Interviewer: The target is tubulin-specific chaperone A from Saprolegniaceae: MPRNAVLRGIKRLMYKKDIAATEADYGVSIREAHQAHREAIAAARQELEVRLQEAANAIDGVMQRLRNAGEEVSTHPDFIAAHDTMNAIRLAGAKRLAEIDDELQASLEELKRSYLAKMQTWA

The starting minibinder is: MYTKKERVKIIFKILMSGAEGLDEFYEWLGKKANLTKEQVKELREKLAKLSPLDAILEIMKLS

Folding the sequences together gives this model.
Amino acid sequence: MPRNAVLRGIKRLMYKKDIAATEADYGVSIREAHQAHREAIAAARQELEVRLQEAANAIDGVMQRLRNAGEEVSTHPDFIAAHDTMNAIRLAGAKRLAEIDDELQASLEELKRSYLAKMQTWA
Amino acid sequence: MYTKKERVKIIFKILMSGAEGLDEFYEWLGKKANLTKEQVKELREKLAKLSPLDAILEIMKLS
Repeated sequence: MPRNAVLRGIKRLMYKKDIAATEADYGVSIREAHQAHREAIAAARQELEVRLQEAANAIDGVMQRLRNAGEEVSTHPDFIAAHDTMNAIRLAGAKRLAEIDDELQASLEELKRSYLAKMQTWA
Repeated sequence: MYTKKERVKIIFKILMSGAEGLDEFYEWLGKKANLTKEQVKELREKLAKLSPLDAILEIMKLS
């Protein structure tokens, strides 16, 4: 067997181990990114639900107070403000959920870029 | 007469109605207010023309 073919065989085996390790690390990192994302979404949704329920309770409280005082509810500034607070919470929650999704995509893009750069060293 | 929990449920569904559970909500409301399916359909169409705040107040009149 020619000496050059043996050396190429040894180099190929060395690079195979590095490639396999890089692919394994990439796979682990992808799974970890998705797990972190699932946990962040679940936590954000739980917090949002609590805040929305509190806001709905506040609307009910204002509505009942105004009714008990014999005041017009539909146009009362306190009733409108309580509704606006709940709407602001809803919109902020939707934005935060979208930001968490964007963070995952940014993480996946960086992981892909890092992986491709490492694979290029053995091309 | 709505309980506090029922009033909060109504407020939440009307203000947060992103389509999930609306059919179930109106089925519940129809039973609570003793409405036929056709009366519920008419109510739902009427409420769609109102502001969310006016819709909440209209529902509160049913019980």

Designer: All structures and outcomes here are model-based predictions, untested by experiment.

Interviewer: Binder tyrosine 2 to phenylalanine: keep or toss, binding-wise?

Designer: Keep; predicted binding improves. Neither ring makes lasting contact with the target from this loop, so the contacts don't explain the gain. This candidate becomes the parent, the design that further swaps build on.

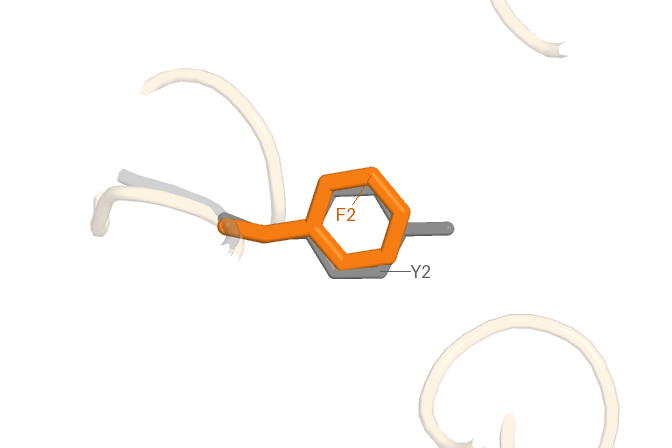
Tyrosine 2 to phenylalanine, with no target residue near enough to draw; close-ups show old side chains gray, new ones orange and target residues blue. Throughout, dashed lines are the polar contacts of just the one model drawn; the discussion ignores those that don't recur across predictions.

Interviewer: So if I introduce leucine 57 to isoleucine, does binding go down?

Designer: Yes, it is predicted to drop sharply. Leu57, in binder helix 4, rests against the target's Met63, Val73, Ser74 and Phe79. Isoleucine leaves no reliable binding arrangement. It is equally greasy but branches nearer the backbone, so shape probably matters here.

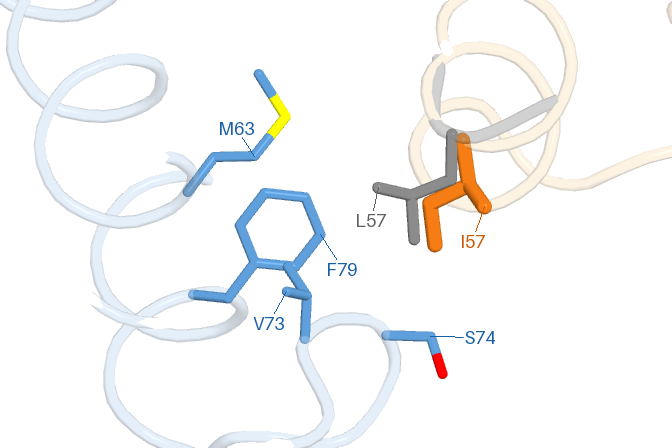
Leucine 57 to isoleucine, overlaid on the parent's pose beside target Met63, Val73, Ser74 and Phe79.

Interviewer: Is complex formation favoured or disfavoured by arginine 7 to tyrosine?

Designer: Strongly disfavoured, in the prediction. From binder helix 1, Arg7 lies against target Asp60 and Gln64, forming a salt bridge with the aspartate. The tyrosine candidate can't be placed with confidence, plausibly because a neutral ring cannot replace that charge pairing.

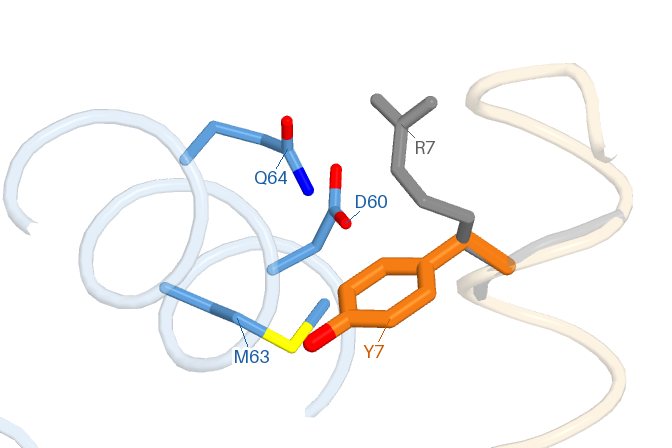
Arginine 7 to tyrosine, overlaid on the parent's pose beside target Asp60, Met63 and Gln64.

Interviewer: Tell me whether valine 8 to histidine leaves it binding better or worse than the parent.

Designer: Much worse, as modelled. Val8, in helix 1, nestles against target Ala56, Asn57 and Asp60. Histidine loses Ala56, suggesting the ring fits poorly. A new hydrogen bond from binder Lys4 to target Asn57 doesn't compensate.

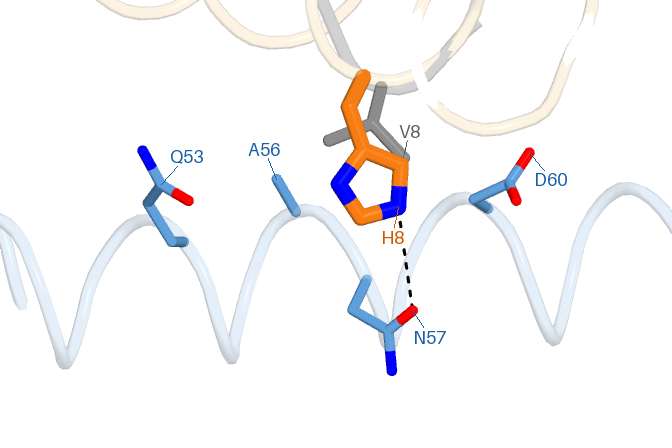
Valine 8 to histidine, with target Gln53, Ala56, Asn57 and Asp60.

Interviewer: Does valine 8 to arginine weaken or strengthen the association?

Designer: It weakens the predicted association greatly. Of valine's partners on the target, arginine keeps only Asn57, and it forms no salt bridge with nearby Asp60. The long, charged chain seems unable to settle where compact valine does.

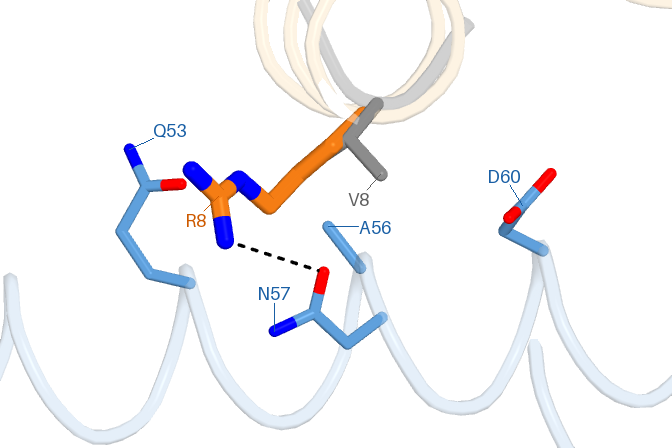
Valine 8 to arginine, with target Gln53, Ala56, Asn57 and Asp60.

Interviewer: Leucine 15 to phenylalanine: keep or toss?

Designer: Toss; computed binding worsens. Leu15, in helix 1, contacts target His83 and Met86. Phenylalanine adds Ile59 and Asn87, but binder Met16 loses its hold on target Met86. The ring may gain its contacts at a neighbour's expense.

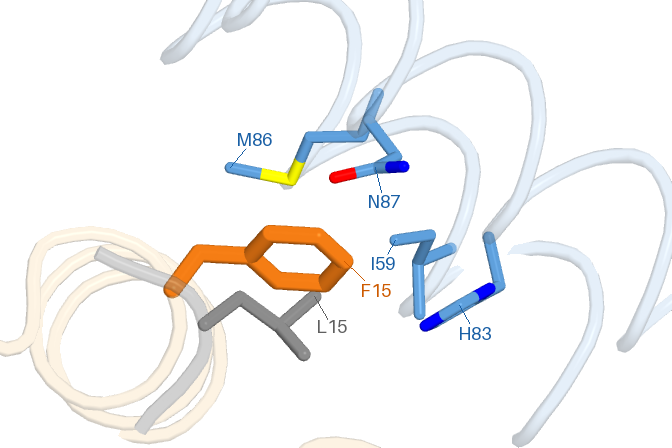
Leucine 15 to phenylalanine, with target Ile59, His83, Met86 and Asn87.

Interviewer: If I introduce lysine 4 to leucine with leucine 15 to glycine, does binding go down?

Designer: Yes, the predicted drop is steep, with no dependable pose. In helix 1, Lys4 only grazes target Asn57 and Asp60, while Leu15 sits against His83 and Met86. Glycine removes that side chain and tends to loosen helices, but the two swaps' effects can't be separated.

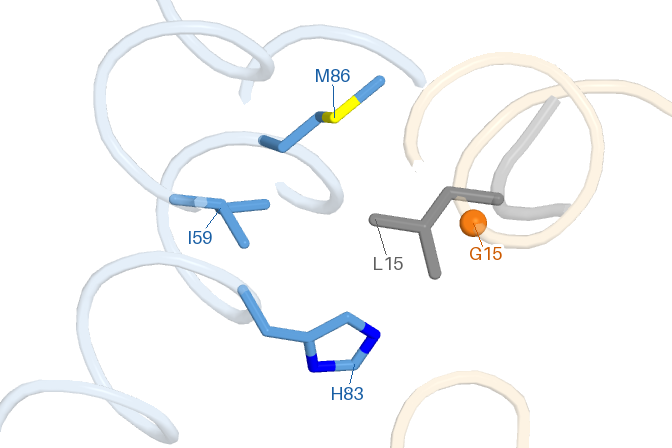
Leucine 15 to glycine, overlaid on the parent's pose beside target Ile59, His83 and Met86.

Interviewer: Is complex formation favoured or disfavoured by valine 8 to alanine?

Designer: Disfavoured in the model, though less than with histidine or arginine. Alanine merely brushes target Gln53, Ala56 and Asn57, and no longer reaches Asp60. With smaller and larger residues both faring worse, valine looks well sized for this spot.

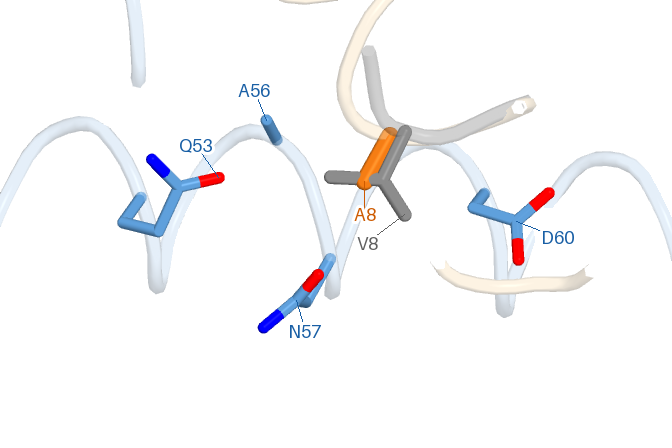
Valine 8 to alanine, with target Gln53, Ala56, Asn57 and Asp60.

Interviewer: Does phenylalanine 12 to tyrosine leave it binding better or worse than the parent?

Designer: Better, by prediction. This helix 1 ring stays against target Glu49, Leu52, Gln53 and Ala56, though it gives up Met86. Tyrosine adds a hydrogen bond to Glu49, and giving that acid a polar partner probably explains the gain. This is the new parent.

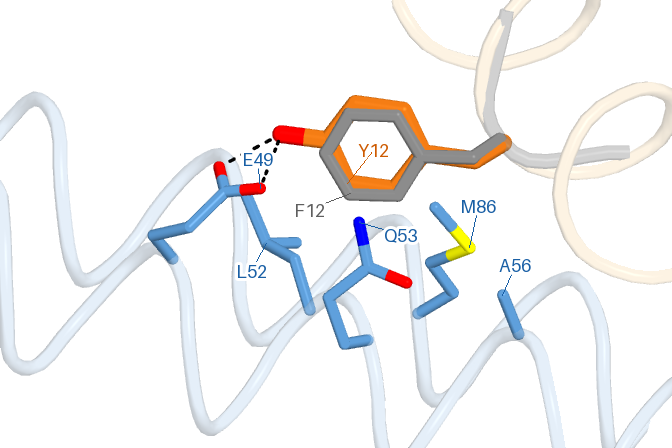
Phenylalanine 12 to tyrosine, with target Glu49, Leu52, Gln53, Ala56 and Met86.

Interviewer: Does methionine 60 to phenylalanine weaken or strengthen the association?

Designer: It is expected to weaken it. Either residue meets target Met63 from helix 4. With phenylalanine, binder Ile11 and Ile56 gain contact with Met63 while binder Leu57 loses it. Flexible methionine may suit this patch better than a rigid ring.

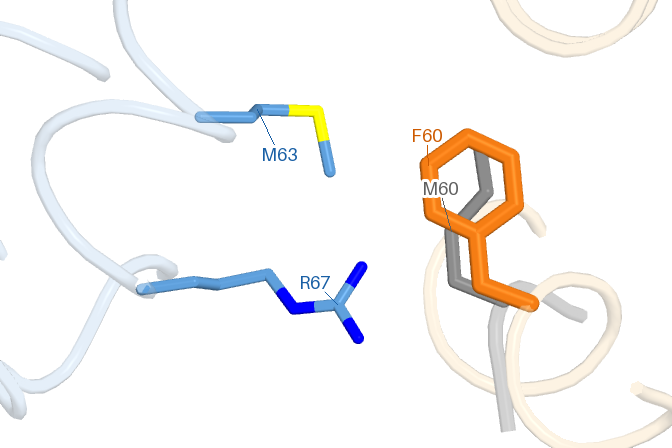
Methionine 60 to phenylalanine, with target Met63 and Arg67.

Interviewer: Leucine 15 to tyrosine plus methionine 60 to phenylalanine: keep or toss?

Designer: Toss; modelled binding worsens. Tyr15 retains target His83 and Met86, adds Ile59 and Arg90, and makes a hydrogen bond to His83 and a backbone one with Arg90. Phe60 still meets target Met63, and binder Ile56 joins it, but binder Leu57 loses Met63 and Met16 loses Met86. Phe60 is unfavourable alone, so this says little against tyrosine.

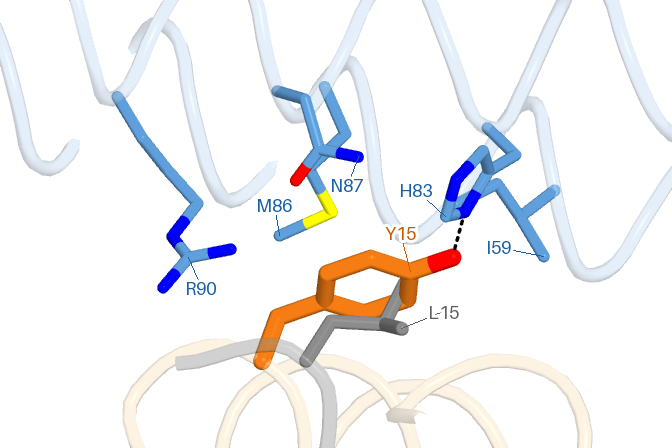
Leucine 15 to tyrosine, with target Ile59, His83, Met86, Asn87 and Arg90.

Interviewer: So if I introduce leucine 15 to tyrosine with serine 63 to aspartate, does binding go down?

Designer: No, it is predicted to go up, and both swaps enter the parent. Tyr15 lies against target His83, Met86 and Arg90, again with both hydrogen bonds, which phenylalanine doesn't make. At the binder's tail, Ser63 has no regular partner, whereas Asp63 just reaches the target's oppositely charged Arg67. Binder Met16 and Leu57 again lose target Met86 and Met63, respectively. The polar contacts may outweigh those losses, but neither swap can take sole credit.

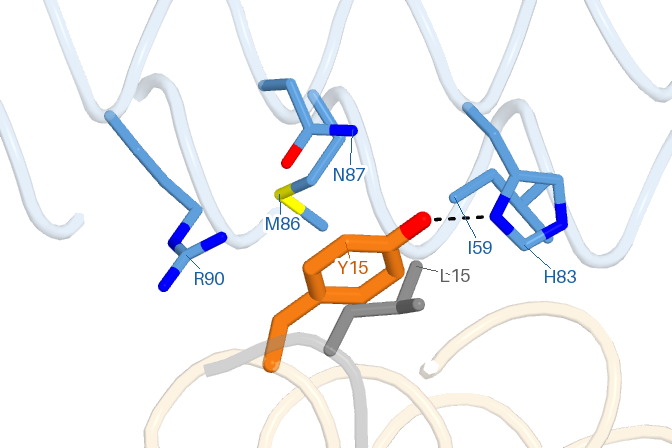
Leucine 15 to tyrosine in this candidate, with target Ile59, His83, Met86, Asn87 and Arg90.

Interviewer: Is complex formation favoured or disfavoured by isoleucine 11 to glycine?

Designer: Heavily disfavoured, the model says. Ile11, in helix 1, presses against target Ala56, Ile59 and Asp60. With glycine, no trustworthy pose emerges. It probably leaves a hollow in the interface and makes the helix floppier.

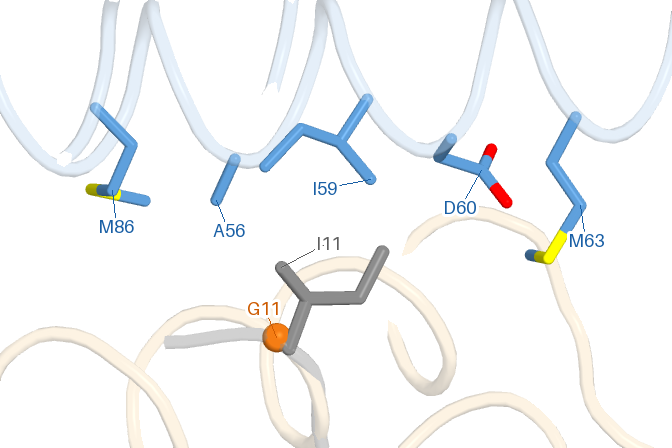
Isoleucine 11 to glycine, overlaid on the parent's pose beside target Ala56, Ile59 and Asp60.

Interviewer: Tell me whether isoleucine 11 to leucine binds better or worse than the parent.

Designer: Far worse, in the prediction. Leucine touches the same target residues, but its neighbours' contacts change. Binder Val8 loses target Asp60, and binder Tyr15 trades Arg90, backbone hydrogen bond included, for Ile59 and Asn87. Isoleucine's particular shape may keep the helix properly seated.

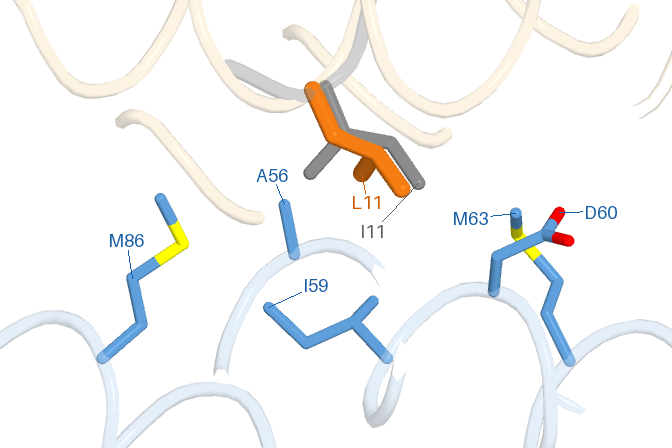
Isoleucine 11 to leucine, with target Ala56, Ile59, Asp60, Met63 and Met86.

Interviewer: Does isoleucine 11 to glutamate with leucine 57 to phenylalanine weaken or strengthen the association?

Designer: It severely weakens the computed association, leaving the pose uncertain. Glutamate would put a negative charge by the target's greasy Ile59 and acidic Asp60. Phenylalanine adds bulk where Leu57 meets target Ser74 and Phe79. Either or both could be responsible.

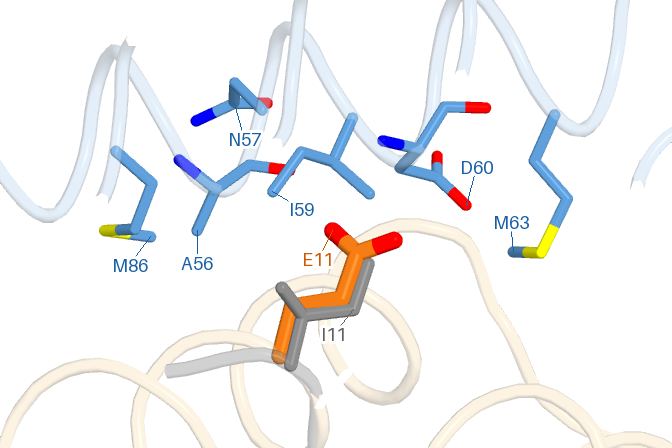
Isoleucine 11 to glutamate, overlaid on the parent's pose beside target Ala56, Ile59 and Asp60.

Interviewer: Isoleucine 11 to glutamine plus leucine 53 to isoleucine: keep or toss?

Designer: Toss; predicted binding is much poorer. Gln11 keeps target Ile59 but loses Ala56 and Asp60. In helix 4, Ile53 keeps target His83 but loses Phe79. Binder Tyr15 picks up target Asn87, yet Val8 loses Asp60 and Tyr12 loses its hydrogen bond to Glu49. Both helices seem to fit less snugly, so I can't blame one swap.

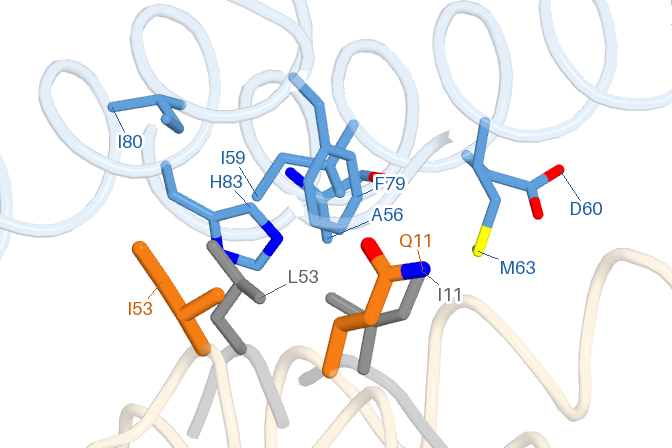
Isoleucine 11 to glutamine and leucine 53 to isoleucine, with target Ala56, Ile59, Asp60, Phe79 and His83.

Interviewer: If I introduce isoleucine 56 to tyrosine, does binding go down?

Designer: Yes, a large drop is predicted. Ile56, in helix 4, only skims target Met63 and His83, whereas tyrosine leans on both, plus Ile59 and Phe79. In helix 1, Ile11 and Tyr15 gain target Met86 and Asn87, but Val8 and Tyr12 lose Ala56 and Gln53. The ring may act as a wedge, shifting that helix.

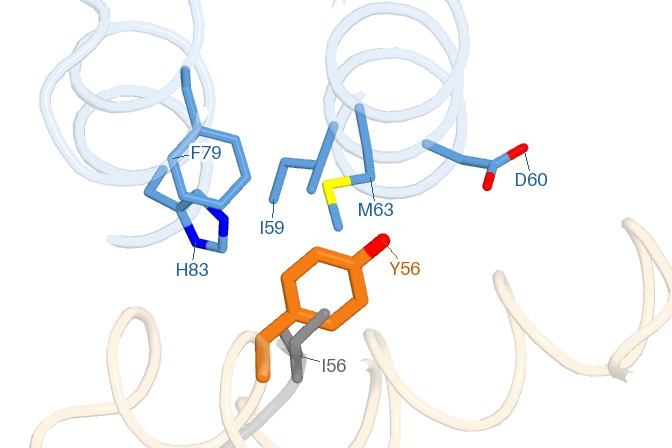
Isoleucine 56 to tyrosine, with target Ile59, Met63, Phe79 and His83.

Interviewer: Is complex formation favoured or disfavoured by tyrosine 12 to lysine?

Designer: Neither; predicted formation is about unchanged, so the parent stays. Lysine replaces the hydrogen bond to target Glu49 with a salt bridge, hydrogen-bonds to Gln53 and touches Ala56. It gives up Leu52, and binder Val8 loses target Asp60. Those gains and losses seem to balance.

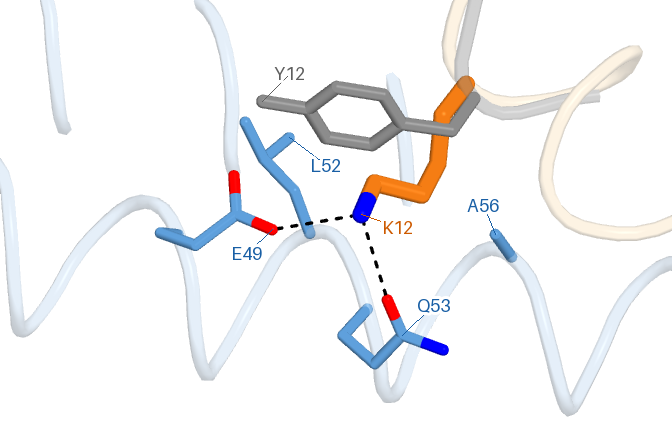
Tyrosine 12 to lysine, with target Glu49, Leu52, Gln53 and Ala56.

Interviewer: Which design is best overall?

Designer: The one carrying Phe2, Tyr12, Tyr15 and Asp63. It has a confidently modelled interface and is predicted to bind far better than the start.

Its sequence is: MFTKKERVKIIYKIYMSGAEGLDEFYEWLGKKANLTKEQVKELREKLAKLSPLDAILEIMKLD

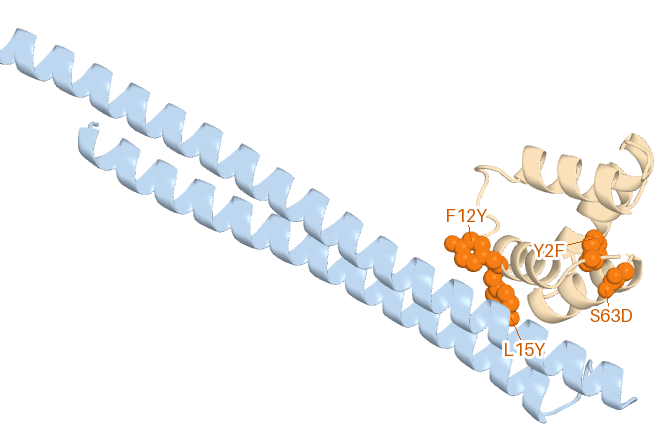
The final complex, with the target pale blue, the binder pale orange and side chains that differ from the start as orange spheres.

Interviewer: What does this target want from a binder?

Designer: The predictions favour close-fitting hydrophobic side chains flanked by polar partners. On binder helix 1, that means Arg7 pairing with target Asp60, compact Val8 against Ala56, and Ile11 against Ile59. Position 12 does best with a partner for target Glu49, either tyrosine or lysine. Tyr15 engages target His83 and Arg90, though its gain appears only alongside binder Asp63. On helix 4, they favour keeping Leu53 and Leu57 against target Phe79, and Met60 against target Met63.

They disfavour resizing Val8, losing the charge at 7, putting aromatic rings at 56 or 60, and even exchanging leucine and isoleucine at 11 or 57. Extra contacts are no bargain when neighbouring residues lose theirs.